Biochemist: The target is a bacterial SRPBCC family protein.

Target sequence: MDDGYAHIASAQVRCGADEAFAYLTSLERMAAWNLNMSEIEIVENALARGVVTQTGTTVWVQVQADASTHTIHFFVGGFQDQLVPRIMIRVVSGECLGTTSEQCVVSMMAWRLESMDDERWCGLIAAHEHEILQIKTLLE

Starting minibinder sequence: MRRLTVWGRGSLKKLAKNLRKLVPKSRKPEEMRELAEYVEEVLESGDGDAVREILRRLREIVS

Predicted complex (target, then binder):
Amino acid sequence: MDDGYAHIASAQVRCGADEAFAYLTSLERMAAWNLNMSEIEIVENALARGVVTQTGTTVWVQVQADASTHTIHFFVGGFQDQLVPRIMIRVVSGECLGTTSEQCVVSMMAWRLESMDDERWCGLIAAHEHEILQIKTLLE
Amino acid sequence: MRRLTVWGRGSLKKLAKNLRKLVPKSRKPEEMRELAEYVEEVLESGDGDAVREILRRLREIVS
Repeated sequence: MDDGYAHIASAQVRCGADEAFAYLTSLERMAAWNLNMSEIEIVENALARGVVTQTGTTVWVQVQADASTHTIHFFVGGFQDQLVPRIMIRVVSGECLGTTSEQCVVSMMAWRLESMDDERWCGLIAAHEHEILQIKTLLE
Repeated sequence: MRRLTVWGRGSLKKLAKNLRKLVPKSRKPEEMRELAEYVEEVLESGDGDAVREILRRLREIVS
């Protein structure tokens, strides 16, 4: 759903929430499903550098994960000291949703920067829509 | 100027690469392989309208 300010892409994944959360927190595994960031190089614990796939410009990503809510914030920006938390993944156990603990729902959220024109924003949205389906395949 | 209206060539190239790696893990590996091949054809033709069809097929394959 896209309202011009934020976008969410979700999928049901037939694995437990703890497993999905651990996988999605891992920067080492991010290259297997991420479409927006290329040439990913892990610089230190929870911090990666690479390039924006569409533009080739430098991008940094720092992961801040909260296991108690299965929430993963990605702090993103062009400079290591100016990262903002505008991408998020949350995992919700099927047990919390009235199904079973053997499945979960994974949701990926993005908040639009004012500086993003429609082309850049629509490209990001499309990437997330494909990424969530790749994540589903990888985890099942 | 390319006619890939939603995505640029780089994103589609990375998607094709990712999908080919997903084939052995897919519940529908033949359909996943065919989709990866289609994405590669889209790269060559520059058809920018194909991104929505790629998403539709991927969603069906993984559901």

Structural biologist: All the structures and binding outcomes we discuss are computed predictions, not measurements.

Biochemist: The first design combines Met32Phe in binder helix 2 with Val51Ile in helix 3. Met32 only grazes target Thr137, and Val51 grazes target Ala126 and His130. Would you rate the pair as positive, negative or null for affinity?

Structural biologist: Strongly negative, most likely. The binder no longer has a reliable predicted placement. Larger side chains may disturb the packing of its helices, but neither replacement can be blamed individually.

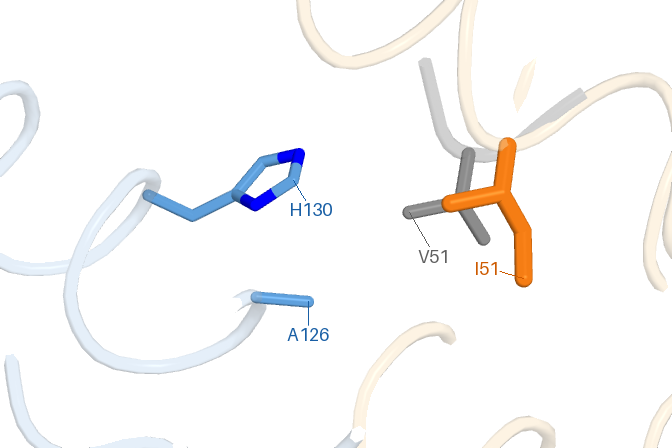
Val51Ile, overlaid on the earlier pose, with the old side chain gray, the new one orange and target Ala126 and His130 blue. Dashes in these pictures mark polar contacts in a single prediction; some don't hold up in repeat predictions, and the text doesn't count them.

Biochemist: Binder Glu41, in helix 2, makes no consistent contact with the target. Does Glu41Arg favour binding or disfavour it?

Structural biologist: It is predicted to disfavour it heavily. No dependable complex emerges, and the contacts don't explain why this charge reversal matters.

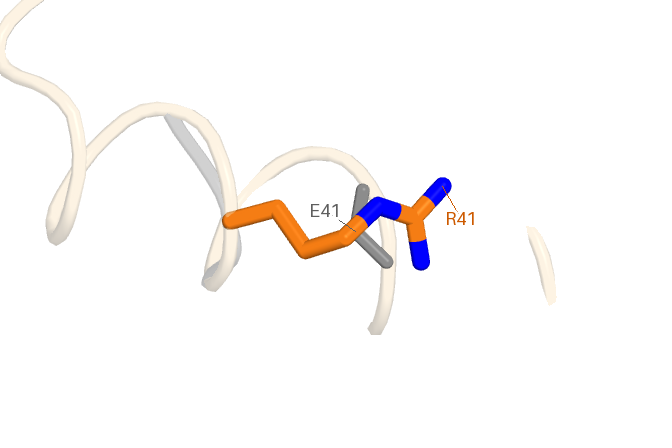
Glu41Arg, overlaid on the earlier pose, with no target residue near enough to draw.

Biochemist: Arg27, in a binder loop, sits near another positive charge, target Arg14. Is the Arg27Trp variant going to bind worse?

Structural biologist: Yes, far worse in the prediction, with its position on the target left uncertain. Any relief from repulsion is perhaps outweighed by putting a bulky aromatic ring in polar surroundings.

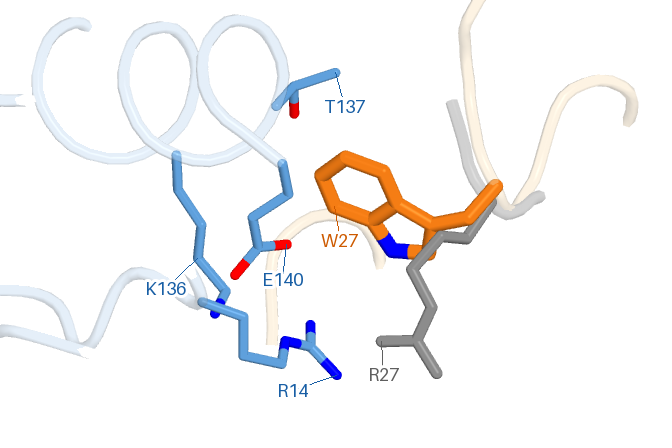
Arg27Trp, overlaid on the earlier pose, with target Arg14, Lys136, Thr137 and Glu140.

Biochemist: Binder Leu22, in helix 1, rests against target Gln134, Thr137 and Leu138, and Leu55, in helix 3, against target Glu129 and His130. Is Leu22Arg with Leu55Ala deleterious to binding?

Structural biologist: Yes, severely deleterious as modelled. Arg22 loses target Gln134, and Ala55 loses target Glu129, although its backbone hydrogen-bonds to His130. New hydrogen bonds apparently cannot make up for two leucines' worth of nonpolar surface.

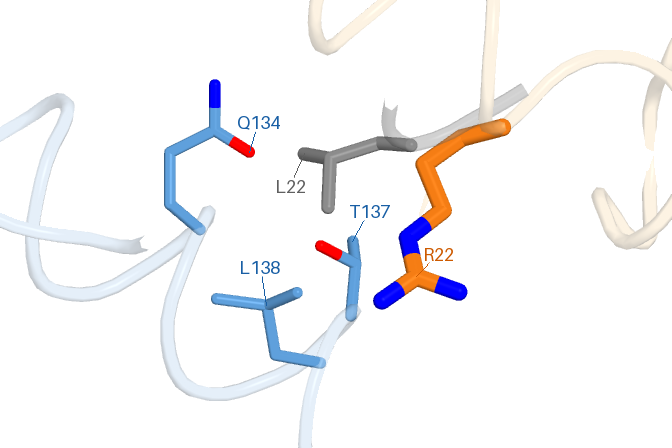
Leu22Arg beside target Gln134, Thr137 and Leu138.

Biochemist: Lys25, in binder helix 1, leans on target Leu138. Is the Lys25Arg variant a stronger binder than the best design so far, still the starting one?

Structural biologist: No, it is predicted to be about equivalent, and is not kept. Arg25 preserves the contact and hydrogen-bonds to the backbone of target Leu138, a bond that may gain little over bonding to water.

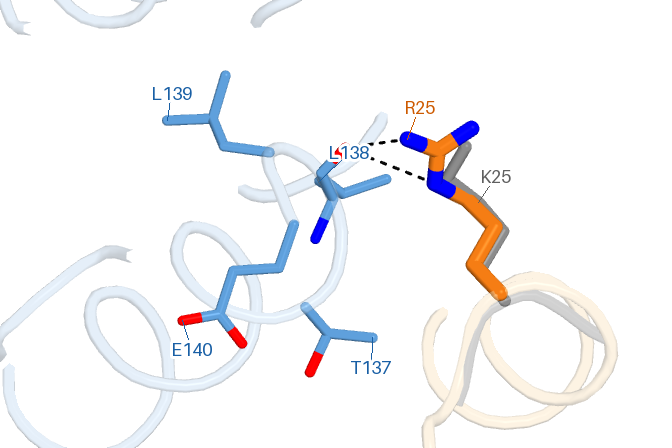
Lys25Arg beside target Thr137, Leu138, Leu139 and Glu140.

Biochemist: Binder Gly10, in helix 1, hardly reaches target Thr53, while Leu55 lies against target Glu129 and His130. How do you rate Gly10Gln with Leu55Asn: positive, negative or null?

Structural biologist: Positive for predicted affinity, so both are carried forward. Gln10 meets target Thr53, and Asn55 hydrogen-bonds to the backbone of target Glu129 while staying against His130. Binder Lys14 also gains a bond to the target's Met37 backbone and loses contact with Ser38. The added bonds may help, but this design cannot separate the two replacements.

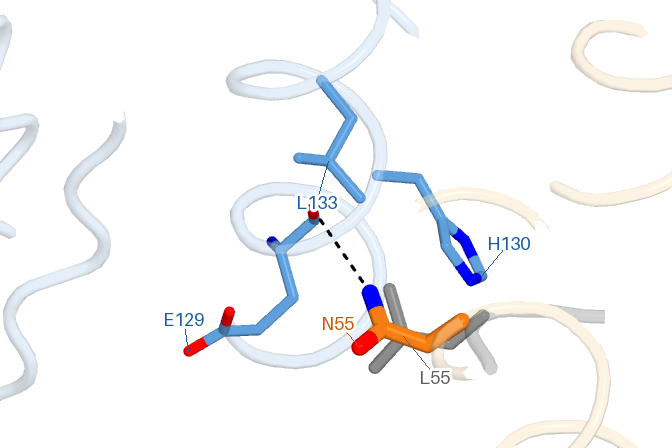
Leu55Asn beside target Glu129, His130 and Leu133.

Biochemist: Lys14, in binder helix 1, now bonds to the backbone of target Asn34 and Met37 and lies along Leu35. Does Lys14Tyr favour binding or disfavour it?

Structural biologist: It sharply disfavours predicted binding, leaving no trustworthy docked arrangement. Lysine's flexible chain and amino group can reach several backbone carbonyls in this target loop, which a rigid tyrosine ring probably cannot.

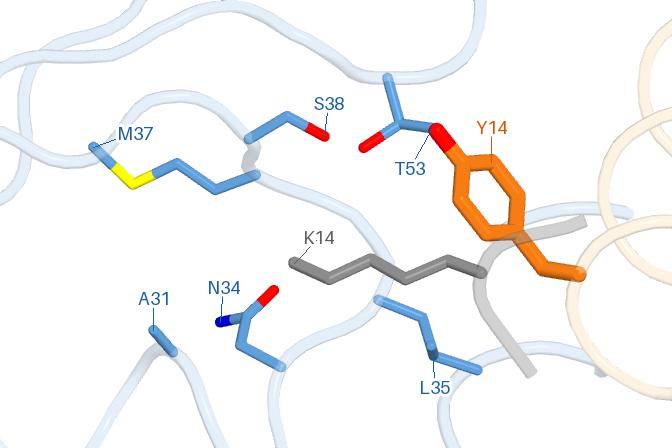
Lys14Tyr with target Ala31, Asn34, Leu35, Met37, Ser38 and Thr53.

Biochemist: Leu58, in binder helix 3, touches target Leu133. Is the Leu58Phe variant going to bind worse?

Structural biologist: No, it is expected to bind better, and becomes the best design so far. Phe58 keeps target Leu133 and also reaches Gln134. The broader ring plausibly covers more of that helix while keeping the contact hydrophobic.

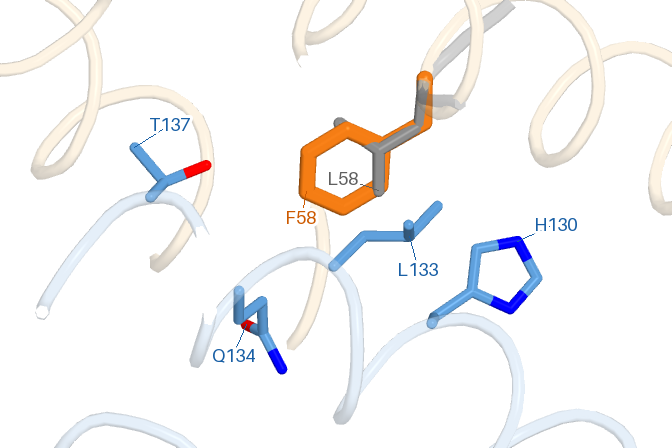
Leu58Phe beside target His130, Leu133, Gln134 and Thr137.

Biochemist: Binder Gln10 now contacts target Thr53 and Gln54. Is reverting it, Gln10Gly, deleterious?

Structural biologist: No, it is computed to be advantageous, so Gly10 goes forward with Asn55 and Phe58. Glycine only brushes those loop residues, but binder Val6 now meets target Gln54, and binder Ile54 meets target His130. Removing the side chain may let the binder settle closer. It also suggests that Asn55 supplied the earlier gain, though Phe58 has been added since.

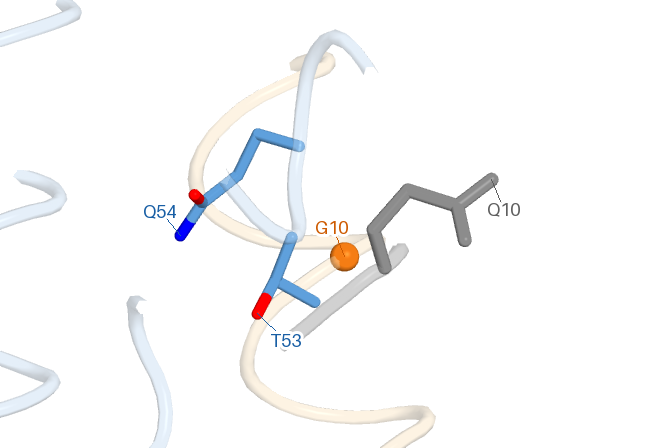
Gln10Gly beside target Thr53 and Gln54.

Biochemist: Trp7, in binder helix 1, spans target Val52, Gln54, Glu119 and Arg120, and Lys25 touches target Leu138. Is Trp7Thr with Lys25Ser a stronger binder than the best design so far?

Structural biologist: No, weaker by prediction. Thr7 retains only target Gln54, hydrogen-bonding to its backbone, and Ser25 just skims target Thr137. Both side chains are shorter, so lost contact area is a likely cause.

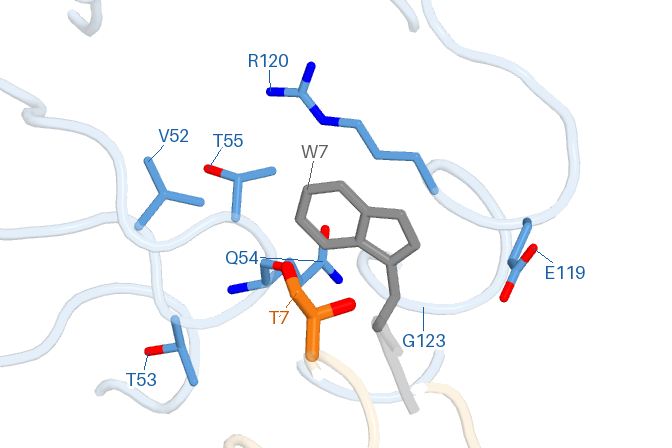
Trp7Thr among target residues including Val52, Gln54, Glu119 and Arg120.

Biochemist: Binder Arg27, still near target Arg14, now has a salt bridge to target Glu140. Is Arg27Lys positive, negative or null for affinity?

Structural biologist: Null, most likely, on the predictions, so arginine stays. Lys27 remains near target Arg14 but loses the salt bridge, which suggests that the bridge contributes little.

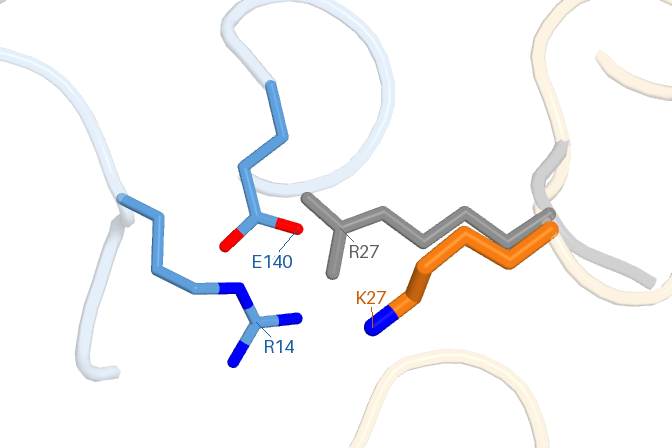
Arg27Lys beside target Arg14 and Glu140.

Biochemist: In binder helix 1, Leu15 nestles against target Leu35, His130 and Gln134, and Leu22 against target Gln134, Thr137 and Leu138. Does Leu15Glu with Leu22Gln favour binding or disfavour it?

Structural biologist: It greatly disfavours it in the modelling. Both positions lose target Gln134, and Gln22 also loses Leu138 while hydrogen-bonding to Thr137. Burying a charge and an amide where leucines sat probably costs more in lost hydration than new bonds repay, though each one's share is unknown.

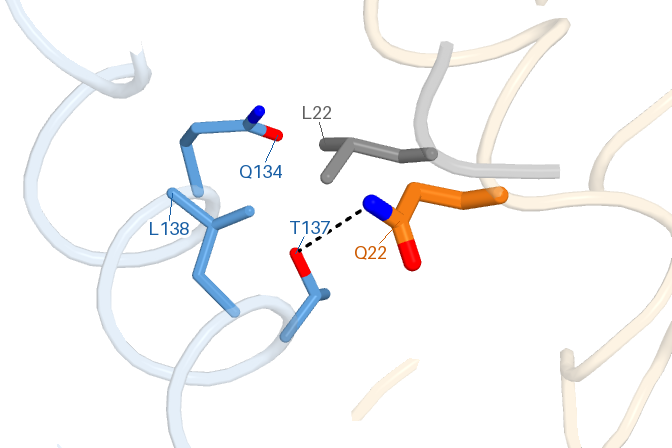
Leu22Gln beside target Gln134, Thr137 and Leu138.

Biochemist: In binder helix 3, Ile54 touches target His130, while Arg59 forms a salt bridge with target Glu129 and lies over Leu133. Is Ile54His with Arg59Glu going to bind worse?

Structural biologist: Yes, it is predicted to be much worse, and no convincing bound arrangement remains. Glu59 could repel target Glu129, and histidine could be a poor substitute for nonpolar isoleucine. Either or both may be responsible.

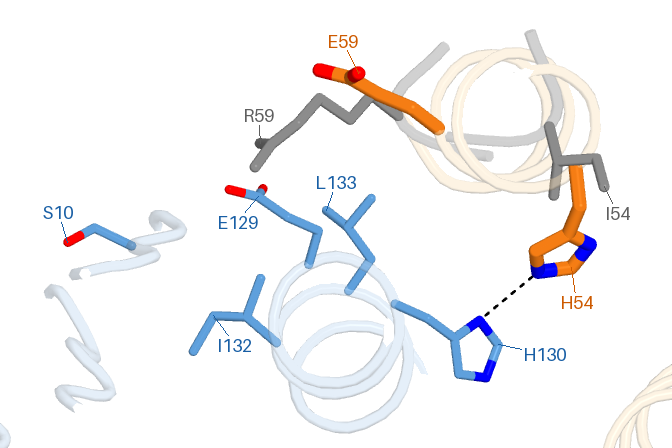
Arg59Glu and Ile54His with target Ser10, Glu129, His130, Ile132 and Leu133.

Biochemist: Take Lys25Ser alone, where the binder's lysine touches target Leu138. Is that deleterious?

Structural biologist: No, it is about neutral as computed, and is not adopted. Ser25 gives up target Leu138 and scarcely reaches Thr137, so that contact seems dispensable. This points to Trp7Thr as the cause of the loss when the two were paired.

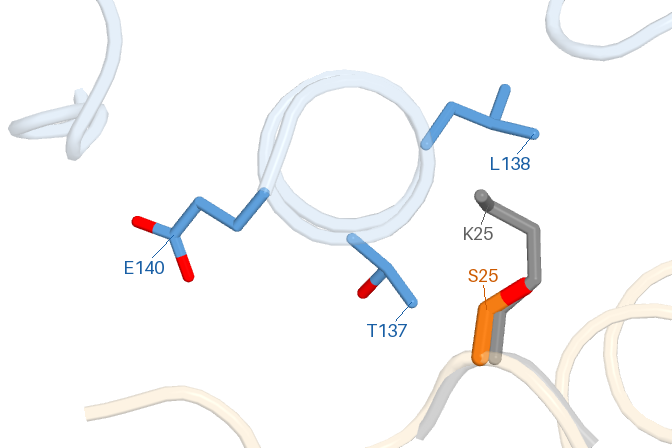
Lys25Ser beside target Thr137, Leu138 and Glu140.

Biochemist: Binder Leu22 covers target Gln134, Thr137 and Leu138, and Asn55 bonds to the target's Glu129 backbone and touches His130. Is Leu22Ser with Asn55Phe stronger than the best design so far?

Structural biologist: No, its predicted binding is far weaker. Ser22 offers only a hydrogen bond to target Gln134. Phe55 contacts target Glu129, His130 and Leu133 but lacks the backbone bond, and binder Leu15 loses target Leu35 and Gln134. The added ring seemingly cannot offset these losses.

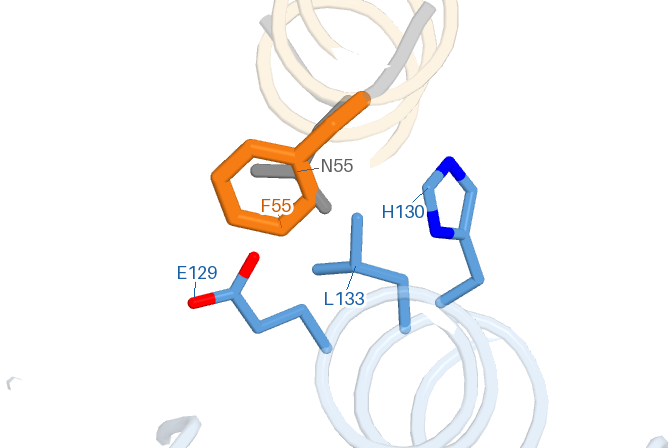
Asn55Phe beside target Glu129, His130 and Leu133.

Biochemist: Binder Lys14 holds the target loop at Asn34, Leu35 and Met37, and Leu15 touches target Leu35, His130 and Gln134. Would you rate Lys14Thr with Leu15Asn positive, negative or null?

Structural biologist: Very negative for expected affinity. Thr14 still touches target Leu35 but makes neither backbone bond. Asn15 keeps only target His130, with a hydrogen bond, and binder Trp7 shifts its contacts. Threonine is probably too short and asparagine too polar, but their effects are not separated here.

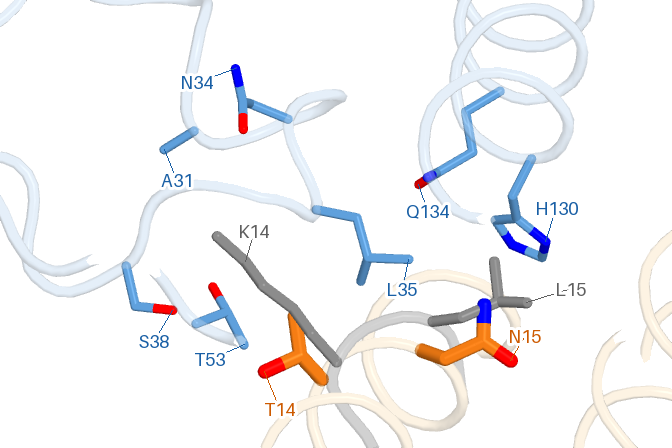
Lys14Thr and Leu15Asn among target residues including Asn34, Leu35, His130 and Gln134.

Biochemist: Does Leu22Arg by itself favour binding or disfavour it, given the leucine's contacts with target Gln134, Thr137 and Leu138?

Structural biologist: It is predicted to disfavour it by a wide margin. Arg22 keeps only target Thr137, bonding to its backbone, and binder Leu15 loses target Leu35 and Gln134. This replacement is enough on its own. Since designs with glutamine or serine here also fare badly, the site appears to need a hydrophobic side chain.

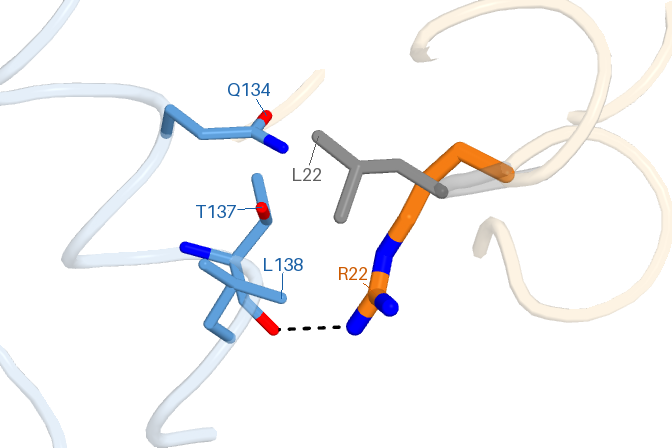
Leu22Arg beside target Gln134, Thr137 and Leu138.

Biochemist: Which design is best overall?

Structural biologist: The one carrying just Leu55Asn and Leu58Phe. It is predicted to bind far better than the start, with a confidently modelled interface.

Final sequence: MRRLTVWGRGSLKKLAKNLRKLVPKSRKPEEMRELAEYVEEVLESGDGDAVREINRRFREIVS

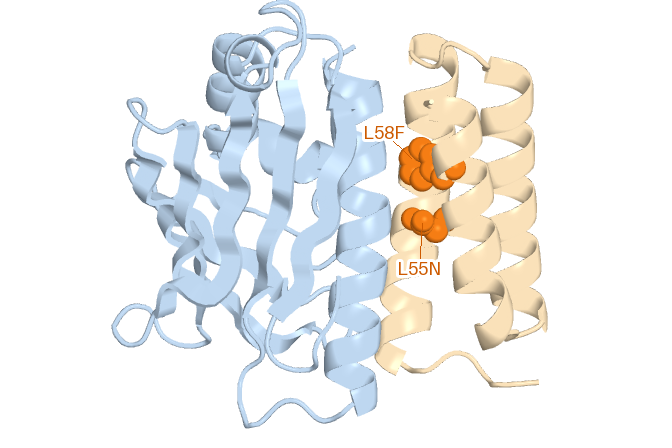
The final complex, with the target pale blue, the binder pale orange and the Leu55Asn and Leu58Phe side chains as orange spheres.

Biochemist: So what does this target want from a binder?

Structural biologist: The predictions favour binder helices 1 and 3 covering the target helix from Glu129 to Leu138. That means leucines at binder positions 15 and 22, an aromatic ring at 58 and, apparently, a small hydrogen-bond donor at 55 to reach the target's Glu129 backbone. They also favour a broad tryptophan at 7, glycine over glutamine at 10, and lysine at 14 to bond with the target loop around Leu35. Nonpolar Ile54 and positive Arg59 on the binder look worth keeping, though the evidence covers only the pair.

Binder position 25 tolerates arginine or serine, and 27 accepts lysine but not tryptophan. The predictions argue against Glu41Arg and against enlarging positions 32 and 51 together. Above all, they argue against polar replacements for the leucines at 15 and 22, even when these form new hydrogen bonds.